# Fitting a minibinder to a DUF374 domain-containing protein

An oily patch bordered by charges poses a chemical problem: a binder must cover the hydrocarbon without stranding polar groups away from water. This site, on a bacterial DUF374 domain-containing protein, mixes leucines and aromatic rings with acidic and basic side chains.

Target sequence: MKFVVEGSEYQESTWTAGEPVVFITWHGRLLPLLYLYRGRGIVMLVSQHRDGEYLTRLGTKLGYDAVRGSSTRGGFPALRELVRKVRGGRSLAITPDGPQGPREKVKPGALQVARVTGAPVIPVMAGANRAWWVEGWDRFLIPKPFATVRVAIGEPLRIPRDSSLRDLECEAQAIESQLQRLKAQVDS

Starting binder, 67 residues: MSKKEEVKKKIEEMKKEINGDSKQGREMLKILDEFIEEIEKFDGNEEDLEQVKYYLIFAYNRYKYNQ

Co-folded model of the target and the binder:
Amino acid sequence: MKFVVEGSEYQESTWTAGEPVVFITWHGRLLPLLYLYRGRGIVMLVSQHRDGEYLTRLGTKLGYDAVRGSSTRGGFPALRELVRKVRGGRSLAITPDGPQGPREKVKPGALQVARVTGAPVIPVMAGANRAWWVEGWDRFLIPKPFATVRVAIGEPLRIPRDSSLRDLECEAQAIESQLQRLKAQVDS
Amino acid sequence: MSKKEEVKKKIEEMKKEINGDSKQGREMLKILDEFIEEIEKFDGNEEDLEQVKYYLIFAYNRYKYNQ
Repeated sequence: MKFVVEGSEYQESTWTAGEPVVFITWHGRLLPLLYLYRGRGIVMLVSQHRDGEYLTRLGTKLGYDAVRGSSTRGGFPALRELVRKVRGGRSLAITPDGPQGPREKVKPGALQVARVTGAPVIPVMAGANRAWWVEGWDRFLIPKPFATVRVAIGEPLRIPRDSSLRDLECEAQAIESQLQRLKAQVDS
Repeated sequence: MSKKEEVKKKIEEMKKEINGDSKQGREMLKILDEFIEEIEKFDGNEEDLEQVKYYLIFAYNRYKYNQ
């Protein structure tokens, strides 16, 4: 299975240069990205549902850590732990439409860790030229064996510490548009 | 046992745990059969096969937890 990556300059000037970042992608697109970014000590936000238990275990084998919580409810303990991880030098991976959708909608609460820490948000998207699409709220992408996976990395975005709730909703909509552009790029 | 045969054996074990009476179970059985077909065509290196194995494990566990 081959990865073709576009936009790597956006993570080279931030993440690769040693700055903690917040990677975001759609829940339905996470599988090939989970493999691509393995072994880098990235911290995932994982729901407290039973499926989160297995994602945590698989992620550990791939070199990830996990913070258990729900972005849907804006869980305060999870936010505090994520902030602590970023301030300790760790980068994050968040699916802003998870754990239960609606599909491909950025929940503004998912951006709070970036606002509080100043860490750049890096949108990332994956597509495959041969794939199974599993039915469900997230239309989950499973690349077929030996497919070519295209990955698009978007321009980093910083969220001001003093952003209001309305500002954060606007940022969420801007990030949604960016993720949709990246999706069109990898699906073409 | 070769790496190919190891993965194929794991797929056959997974198929035994799937409820073929549900739509989700039938979808998963179809995906597992297609995995076998793709692996039988495989002539690449073992690193590529390891990646396929991770996708397979993830797909199966996602099915299992959505029962």

The binder meets the target through its second and third helices and the loop between them. Each trial edits the incumbent, the best design so far. All structures and binding effects here come from calculation rather than experiment.

## Trial 1: Gly44→Ile/Tyr55→Phe

Q: Would Gly44→Ile/Tyr55→Phe be predicted to mature affinity?

A: Yes, it matures predicted affinity and becomes the incumbent. In the binder's loop, Gly44 has no lasting contact, whereas isoleucine reaches target Pro145 and Phe146. On helix 3, Phe55 keeps target Leu31 and Pro143, trading Met1 and Pro32 for Tyr35 and Ile142. Both edits plausibly suit these oily surfaces, but their contributions cannot be separated.

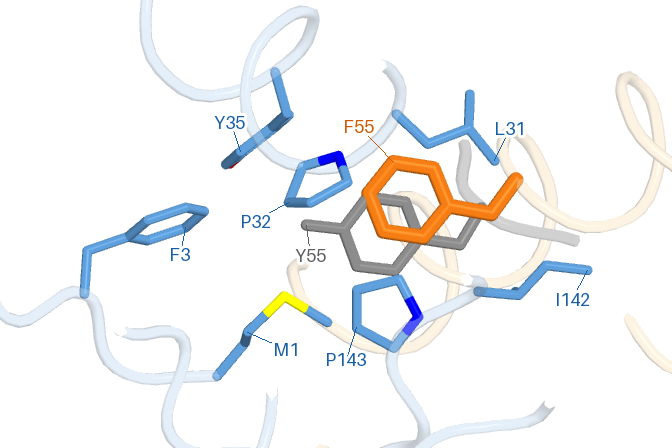
Tyr55→Phe near target Leu31, Tyr35, Ile142 and Pro143, with the old side chain gray, the new one orange and target residues blue. Throughout, dashed lines are the polar contacts of just the one model drawn; the text follows the consensus of the predictions, so the two can differ.

## Trial 2: Phe58→Ile/Arg62→Glu

Q: Is Phe58→Ile/Arg62→Glu expected to increase affinity?

A: No; a large decrease is expected. On binder helix 3, Ile58 keeps target Leu31 and Leu58 but loses Tyr54, Leu55 and Phe140. Glu62 forfeits arginine's salt bridge to target Asp138 and brings negative charge near target Asp51. Lost coverage and repulsion may both contribute.

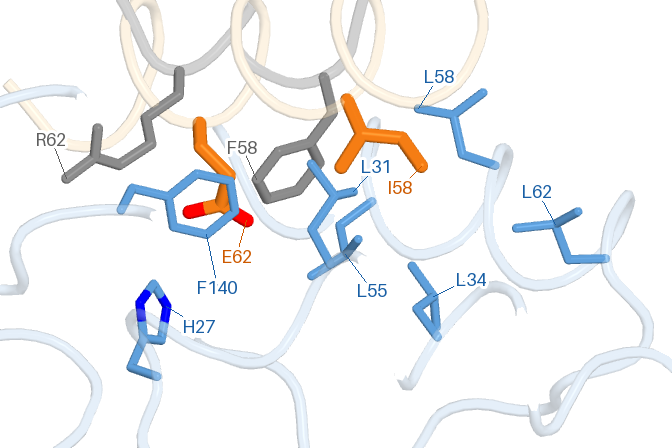
Phe58→Ile/Arg62→Glu with target Leu31, Leu55, Leu58 and Phe140.

## Trial 3: Leu56→Phe/Phe58→Leu

Q: Is this binder improved by Leu56→Phe/Phe58→Leu?

A: It appears not; predicted binding worsens sharply. In the incumbent, Leu56 lies against target Trp132 and Ile142, and Phe58 covers the leucine-rich patch. Exchanging their shapes might crowd one spot and underfill the other, but the variant cannot be placed reliably enough to tell.

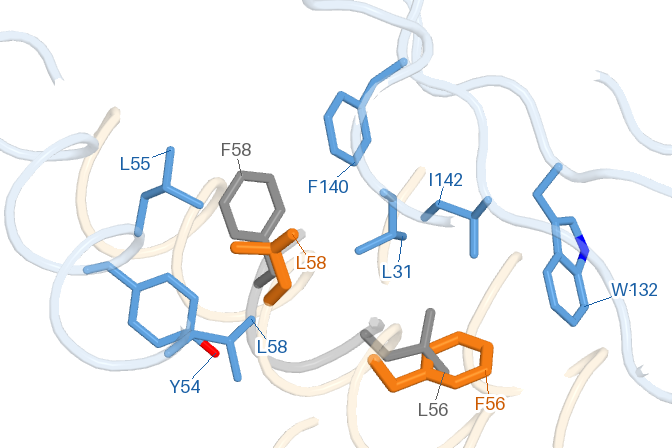
Leu56→Phe/Phe58→Leu with target Leu31, Leu58, Trp132 and Ile142.

## Trial 4: Gln51→Glu

Q: How does Gln51→Glu compare with the incumbent in predicted affinity?

A: It falls short. Gln51, on binder helix 3, touches target Met1 and Tyr35 and hydrogen-bonds to the latter. Glutamate stays against Tyr35 but bonds to Met1's backbone instead, while binder Glu34 loses its salt bridge to target Lys144. A charge may be costlier to shelter here than a neutral amide.

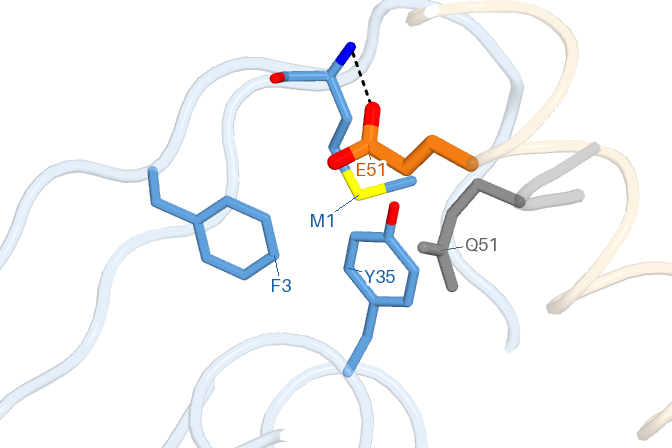
Gln51→Glu with target Met1, Phe3 and Tyr35.

## Trial 5: Phe35→Lys

Q: Would Phe35→Lys count as affinity-maturing in the model?

A: No, it severely erodes predicted affinity. Phe35, on binder helix 2, rests against target Trp132 and Pro145. The lysine variant has no trustworthy bound arrangement, probably because a flexible, charged chain substitutes poorly for a ring against these nonpolar surfaces.

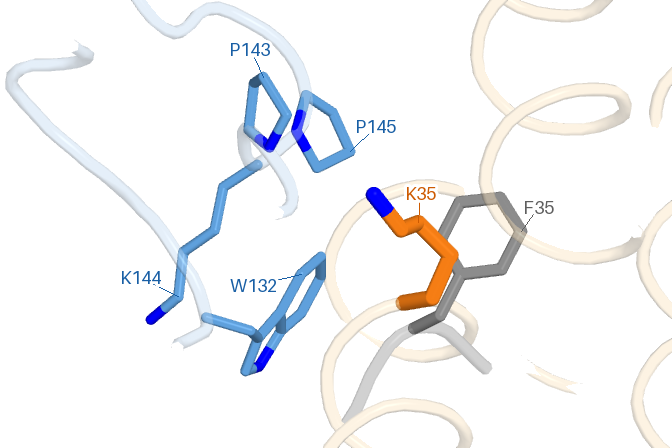
Phe35→Lys with target Trp132, Lys144 and Pro145.

## Trial 6: Asp43→Glu/Asn61→Gly/Arg62→His

Q: Is Asp43→Glu/Asn61→Gly/Arg62→His expected to raise affinity?

A: No; a large drop is expected. Binder position 43 only grazes target Phe146 either way. Gly61 gives up most of asparagine's contact with target Tyr54 and may loosen the helix. His62 stays against target Phe140, but its link to Asp138 changes from salt bridge to hydrogen bond. Binder Ile44 also loses its contacts, so no single cause stands out.

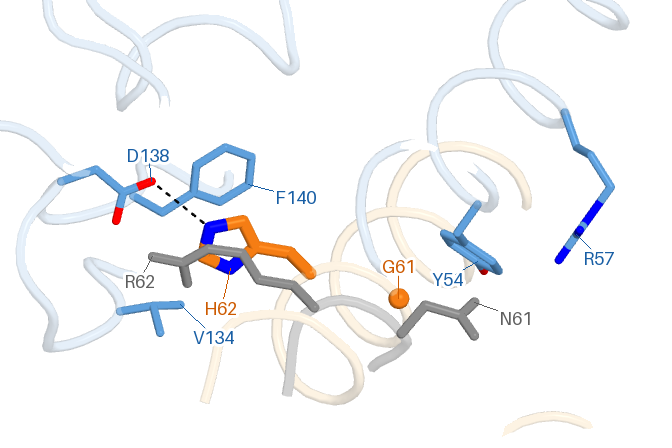
Asn61→Gly/Arg62→His with target Tyr54, Asp138 and Phe140.

## Trial 7: Phe58→Tyr

Q: Is this binder improved by Phe58→Tyr?

A: It appears so in the prediction, and this variant becomes the incumbent. The ring keeps target Leu31, Tyr54, Leu55, Leu58 and Phe140 while adding a hydrogen bond to target Asp51. Binder Glu47 and Arg62 gain salt bridges to target Arg38 and Asp51, respectively. Tyrosine seems suited to an oily patch with a polar edge.

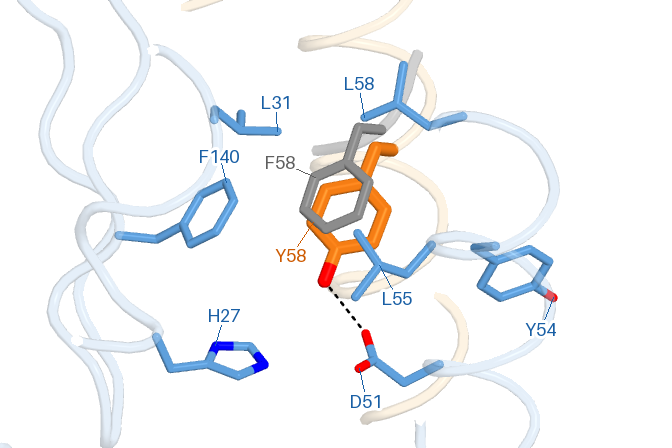
Phe58→Tyr with target Leu31, Asp51, Tyr54, Leu58 and Phe140.

## Trial 8: Glu27→Arg/Glu38→Gln/Ala59→Leu

Q: How does Glu27→Arg/Glu38→Gln/Ala59→Leu compare with the incumbent in predicted affinity?

A: It falls far short. In the incumbent, Glu27 lies by target Val134 and Glu135, Glu38 pairs with target Arg130, and Ala59 just brushes target Ile142. Arginine could relieve repulsion from Glu135, but glutamine cannot form the salt bridge and leucine needs more room. With no dependable model of the complex, these remain guesses.

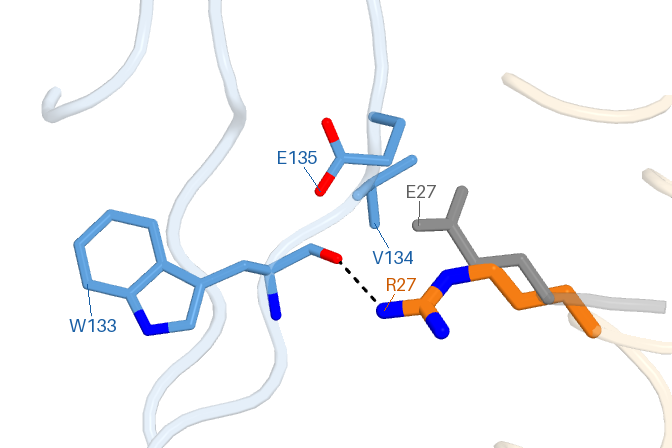
Glu27→Arg with target Trp133, Val134 and Glu135.

## Trial 9: Glu34→Arg/Glu38→Gln/Glu47→Ala

Q: Would Glu34→Arg/Glu38→Gln/Glu47→Ala be predicted to mature affinity?

A: No, it greatly erodes predicted affinity. Binder Arg34 still touches target Trp132 but loses the hydrogen bond to it and the salt bridge to Lys144. Gln38 meets target Pro145 instead of pairing with Arg130, and Ala47 abandons target Tyr35 and Arg38. Removing acids that face basic residues probably drives the loss.

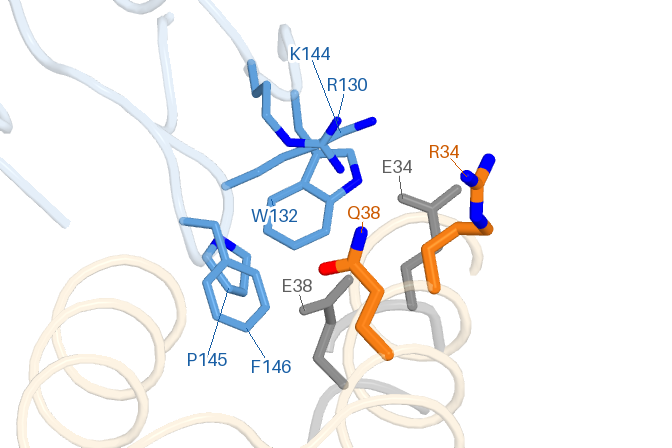
Glu34→Arg/Glu38→Gln with target Arg130, Trp132, Lys144 and Pro145.

## Trial 10: Glu27→Pro/Phe55→Val/Tyr58→Met

Q: Is Glu27→Pro/Phe55→Val/Tyr58→Met expected to increase affinity?

A: No; essentially no change is expected, and the incumbent stays. Binder Pro27 leaves target Val134 and Glu135. Val55 touches only target Met1 and Leu31, and Met58 only target Leu31 and Leu58. The binder shifts, with its Glu38 taking over target Lys144 from Glu34. Repositioning or relieved repulsion may compensate, but the contacts do not fully explain the tie.

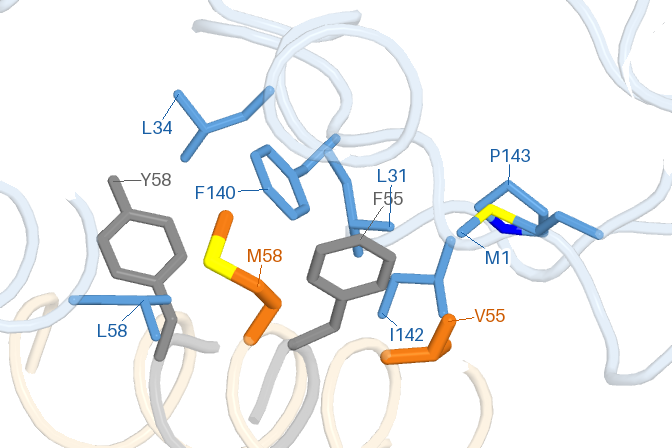
Phe55→Val/Tyr58→Met with target Met1, Leu31, Leu58 and Phe140.

## Trial 11: Glu27→Tyr/Asp43→Glu/Leu56→Tyr

Q: Is this binder improved by Glu27→Tyr/Asp43→Glu/Leu56→Tyr?

A: It appears not; modelled binding worsens greatly. Binder Tyr27 touches target Trp133 and Val134 and bonds to Trp133's backbone, while Glu43 has no lasting partner. Tyr56 loses leucine's hold on target Trp132 and Ile142. As in trial 3, a ring may fit poorly at 56, though neither trial isolates it.

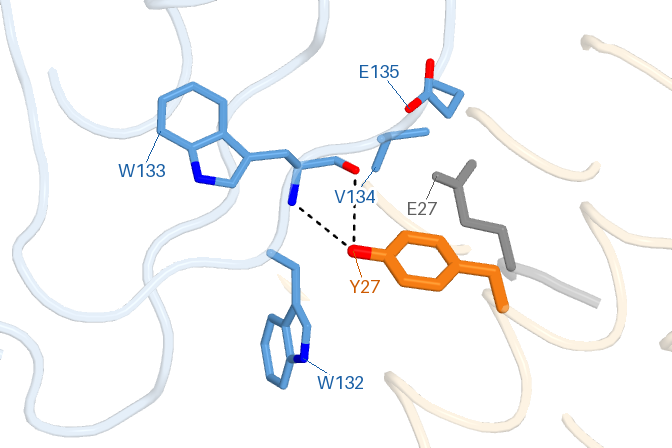
Glu27→Tyr with target Trp132, Trp133, Val134 and Glu135.

## Trial 12: Phe42→Tyr

Q: How does Phe42→Tyr compare with the incumbent in predicted affinity?

A: It matches closely and is not adopted. Either ring in the binder's loop lies against target Phe146. The hydroxyl finds no target partner and seems merely tolerated.

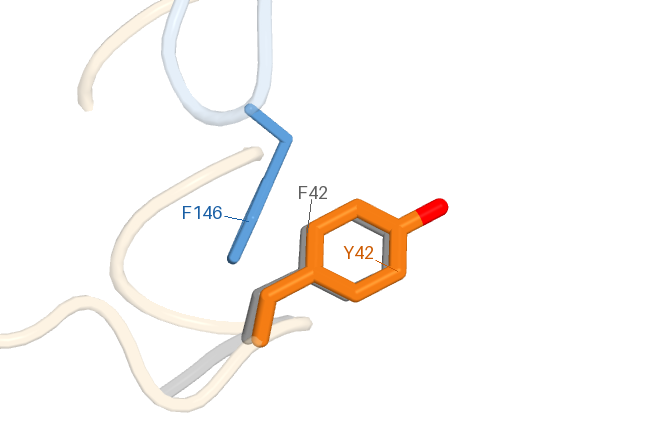
Phe42→Tyr with target Phe146.

## Trial 13: Phe42→Met

Q: Would Phe42→Met count as affinity-maturing in the model?

A: No, it erodes predicted affinity steeply. Methionine still reaches target Phe146, though binder Val52 loses target Trp132. So small a contact change hardly explains the drop. Since tyrosine is tolerated, a rigid ring may matter for bracing the binder's loop.

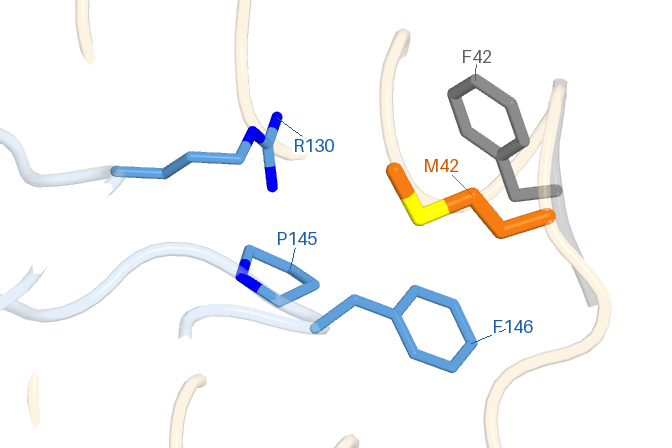
Phe42→Met with target Arg130, Pro145 and Phe146.

## Trial 14: Glu27→Asn/Tyr54→Ala/Tyr65→Ala

Q: Is Glu27→Asn/Tyr54→Ala/Tyr65→Ala expected to increase affinity?

A: Yes, an increase is expected, and this becomes the incumbent. On binder helix 2, Asn27 keeps glutamate's backbone bond to target Glu135, adds one to Trp133 and removes the clash of negative charges. On helix 3, Ala54 gives up target Lys61, and Ala65 only skims target Arg50, Asp51 and Tyr54. The salt bridges gained in trial 7 disappear. Asparagine offers a plausible explanation, but the alanines may contribute.

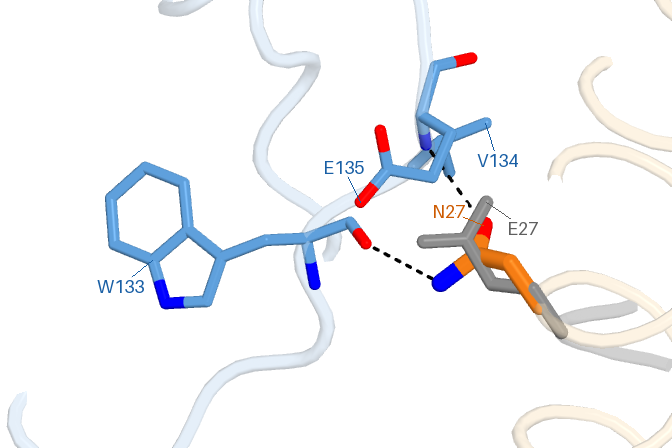
Glu27→Asn with target Trp133, Val134 and Glu135.

## Trial 15: Ile31→Met/Ile44→Trp/Tyr58→His

Q: Is this binder improved by Ile31→Met/Ile44→Trp/Tyr58→His?

A: It appears not; predicted binding is much weaker. Binder Met31 retains target Trp132 and Val134, while bulky Trp44 keeps target Pro145 but loses Phe146. His58 has the same neighbors as tyrosine, yet its smaller, more polar ring may suit the target's leucines less well. The contacts alone leave the size of the loss unexplained.

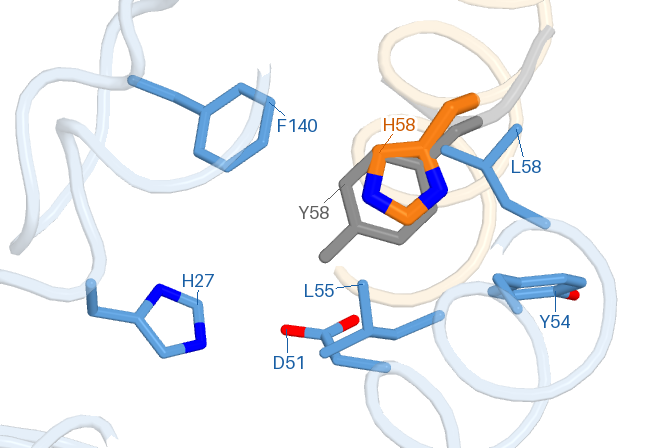
Tyr58→His with target Tyr54, Leu55, Leu58 and Phe140.

## Trial 16: Glu34→Asp/Glu38→Asp

Q: How does Glu34→Asp/Glu38→Asp compare with the incumbent in predicted affinity?

A: It matches closely, so the glutamates stay. Binder Asp34 preserves the bonds to target Trp132 and Lys144, and Asp38 still pairs with target Arg130. Alongside trial 9, this suggests that charge matters more than length here.

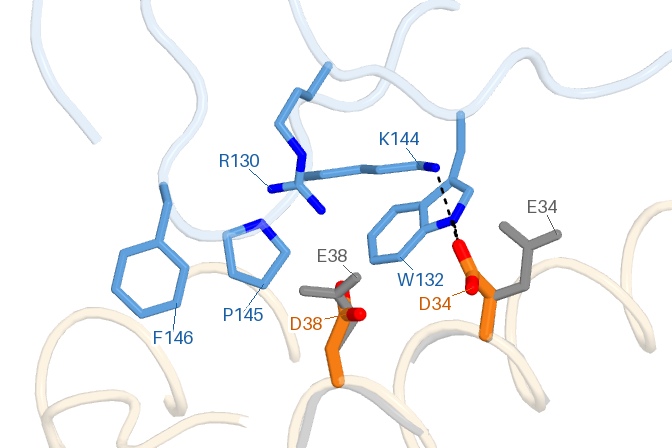
Glu34→Asp/Glu38→Asp with target Arg130, Trp132 and Lys144.

## Trial 17: Lys23→Pro/Phe42→Leu/Gln51→Glu

Q: Would Lys23→Pro/Phe42→Leu/Gln51→Glu be predicted to mature affinity?

A: No, it erodes predicted affinity. On binder helix 2, Pro23 loses lysine's salt bridge to target Glu135. Leu42 touches target Pro145 as well as Phe146, and Glu51 gains a hydrogen bond to target Tyr35, but binder Phe35, Val52 and Phe55 each lose contact area. The result echoes trials 4 and 13 without singling out a cause.

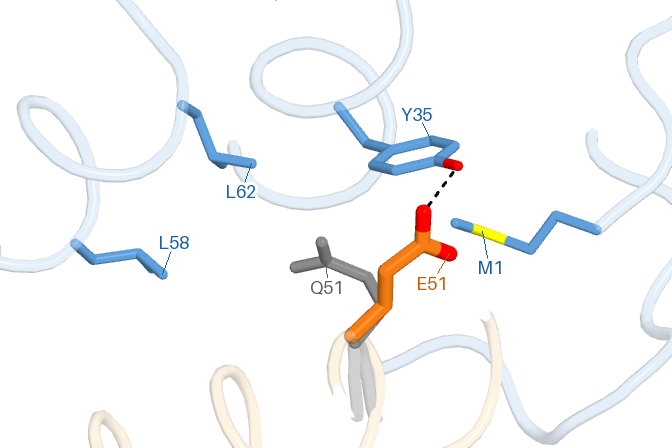
Gln51→Glu with target Met1, Tyr35, Leu58 and Leu62.

## The resulting design

The best design comes from trial 14 and carries Glu27→Asn/Gly44→Ile/Tyr54→Ala/Tyr55→Phe/Phe58→Tyr/Tyr65→Ala. It is predicted to bind far better than the start, with a confidently modelled interface.

Final sequence: MSKKEEVKKKIEEMKKEINGDSKQGRNMLKILDEFIEEIEKFDINEEDLEQVKAFLIYAYNRYKANQ

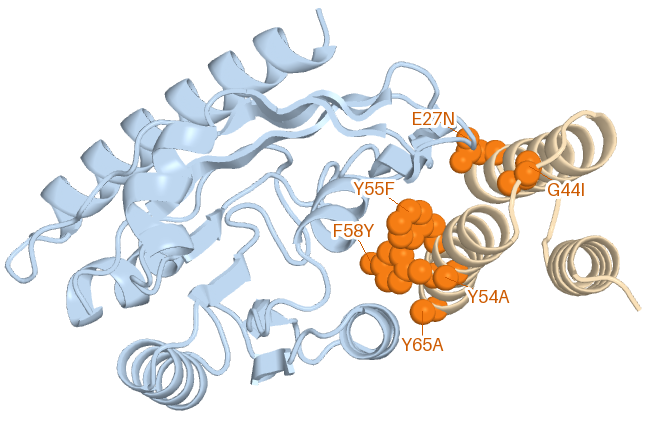
The final complex, with the target pale blue, the binder pale orange and side chains that differ from the start as orange spheres.

## What this target wants

The predictions favor nonpolar cover over target Trp132 and the stretch from Ile142 to Phe146, supplied by binder Ile31, Phe35, Ile44, Val52, Phe55 and Leu56, with phenylalanine or tyrosine at 42. Against the target's leucine-rich patch, tyrosine is preferred to phenylalanine at binder position 58, although its hydrogen bond to target Asp51 does not persist in the final model. Smaller residues at 55 and 58 hold level in one shifted arrangement, so those rings are not absolute requirements.

Around the edge, the predictions favor acids at binder positions 34 and 38 facing target Lys144 and Arg130, and binder Lys23 and Arg62 facing target Glu135 and Asp138. Neutral amides suit binder positions 27 and 51, while the tyrosines at 54 and 65 appear dispensable.

Single edits argue against lysine at binder position 35, methionine at 42 and glutamate at 51. Combined edits suggest, less firmly, avoiding rings at 56, replacing Arg62 or stripping away the acids that meet the target's positive charges.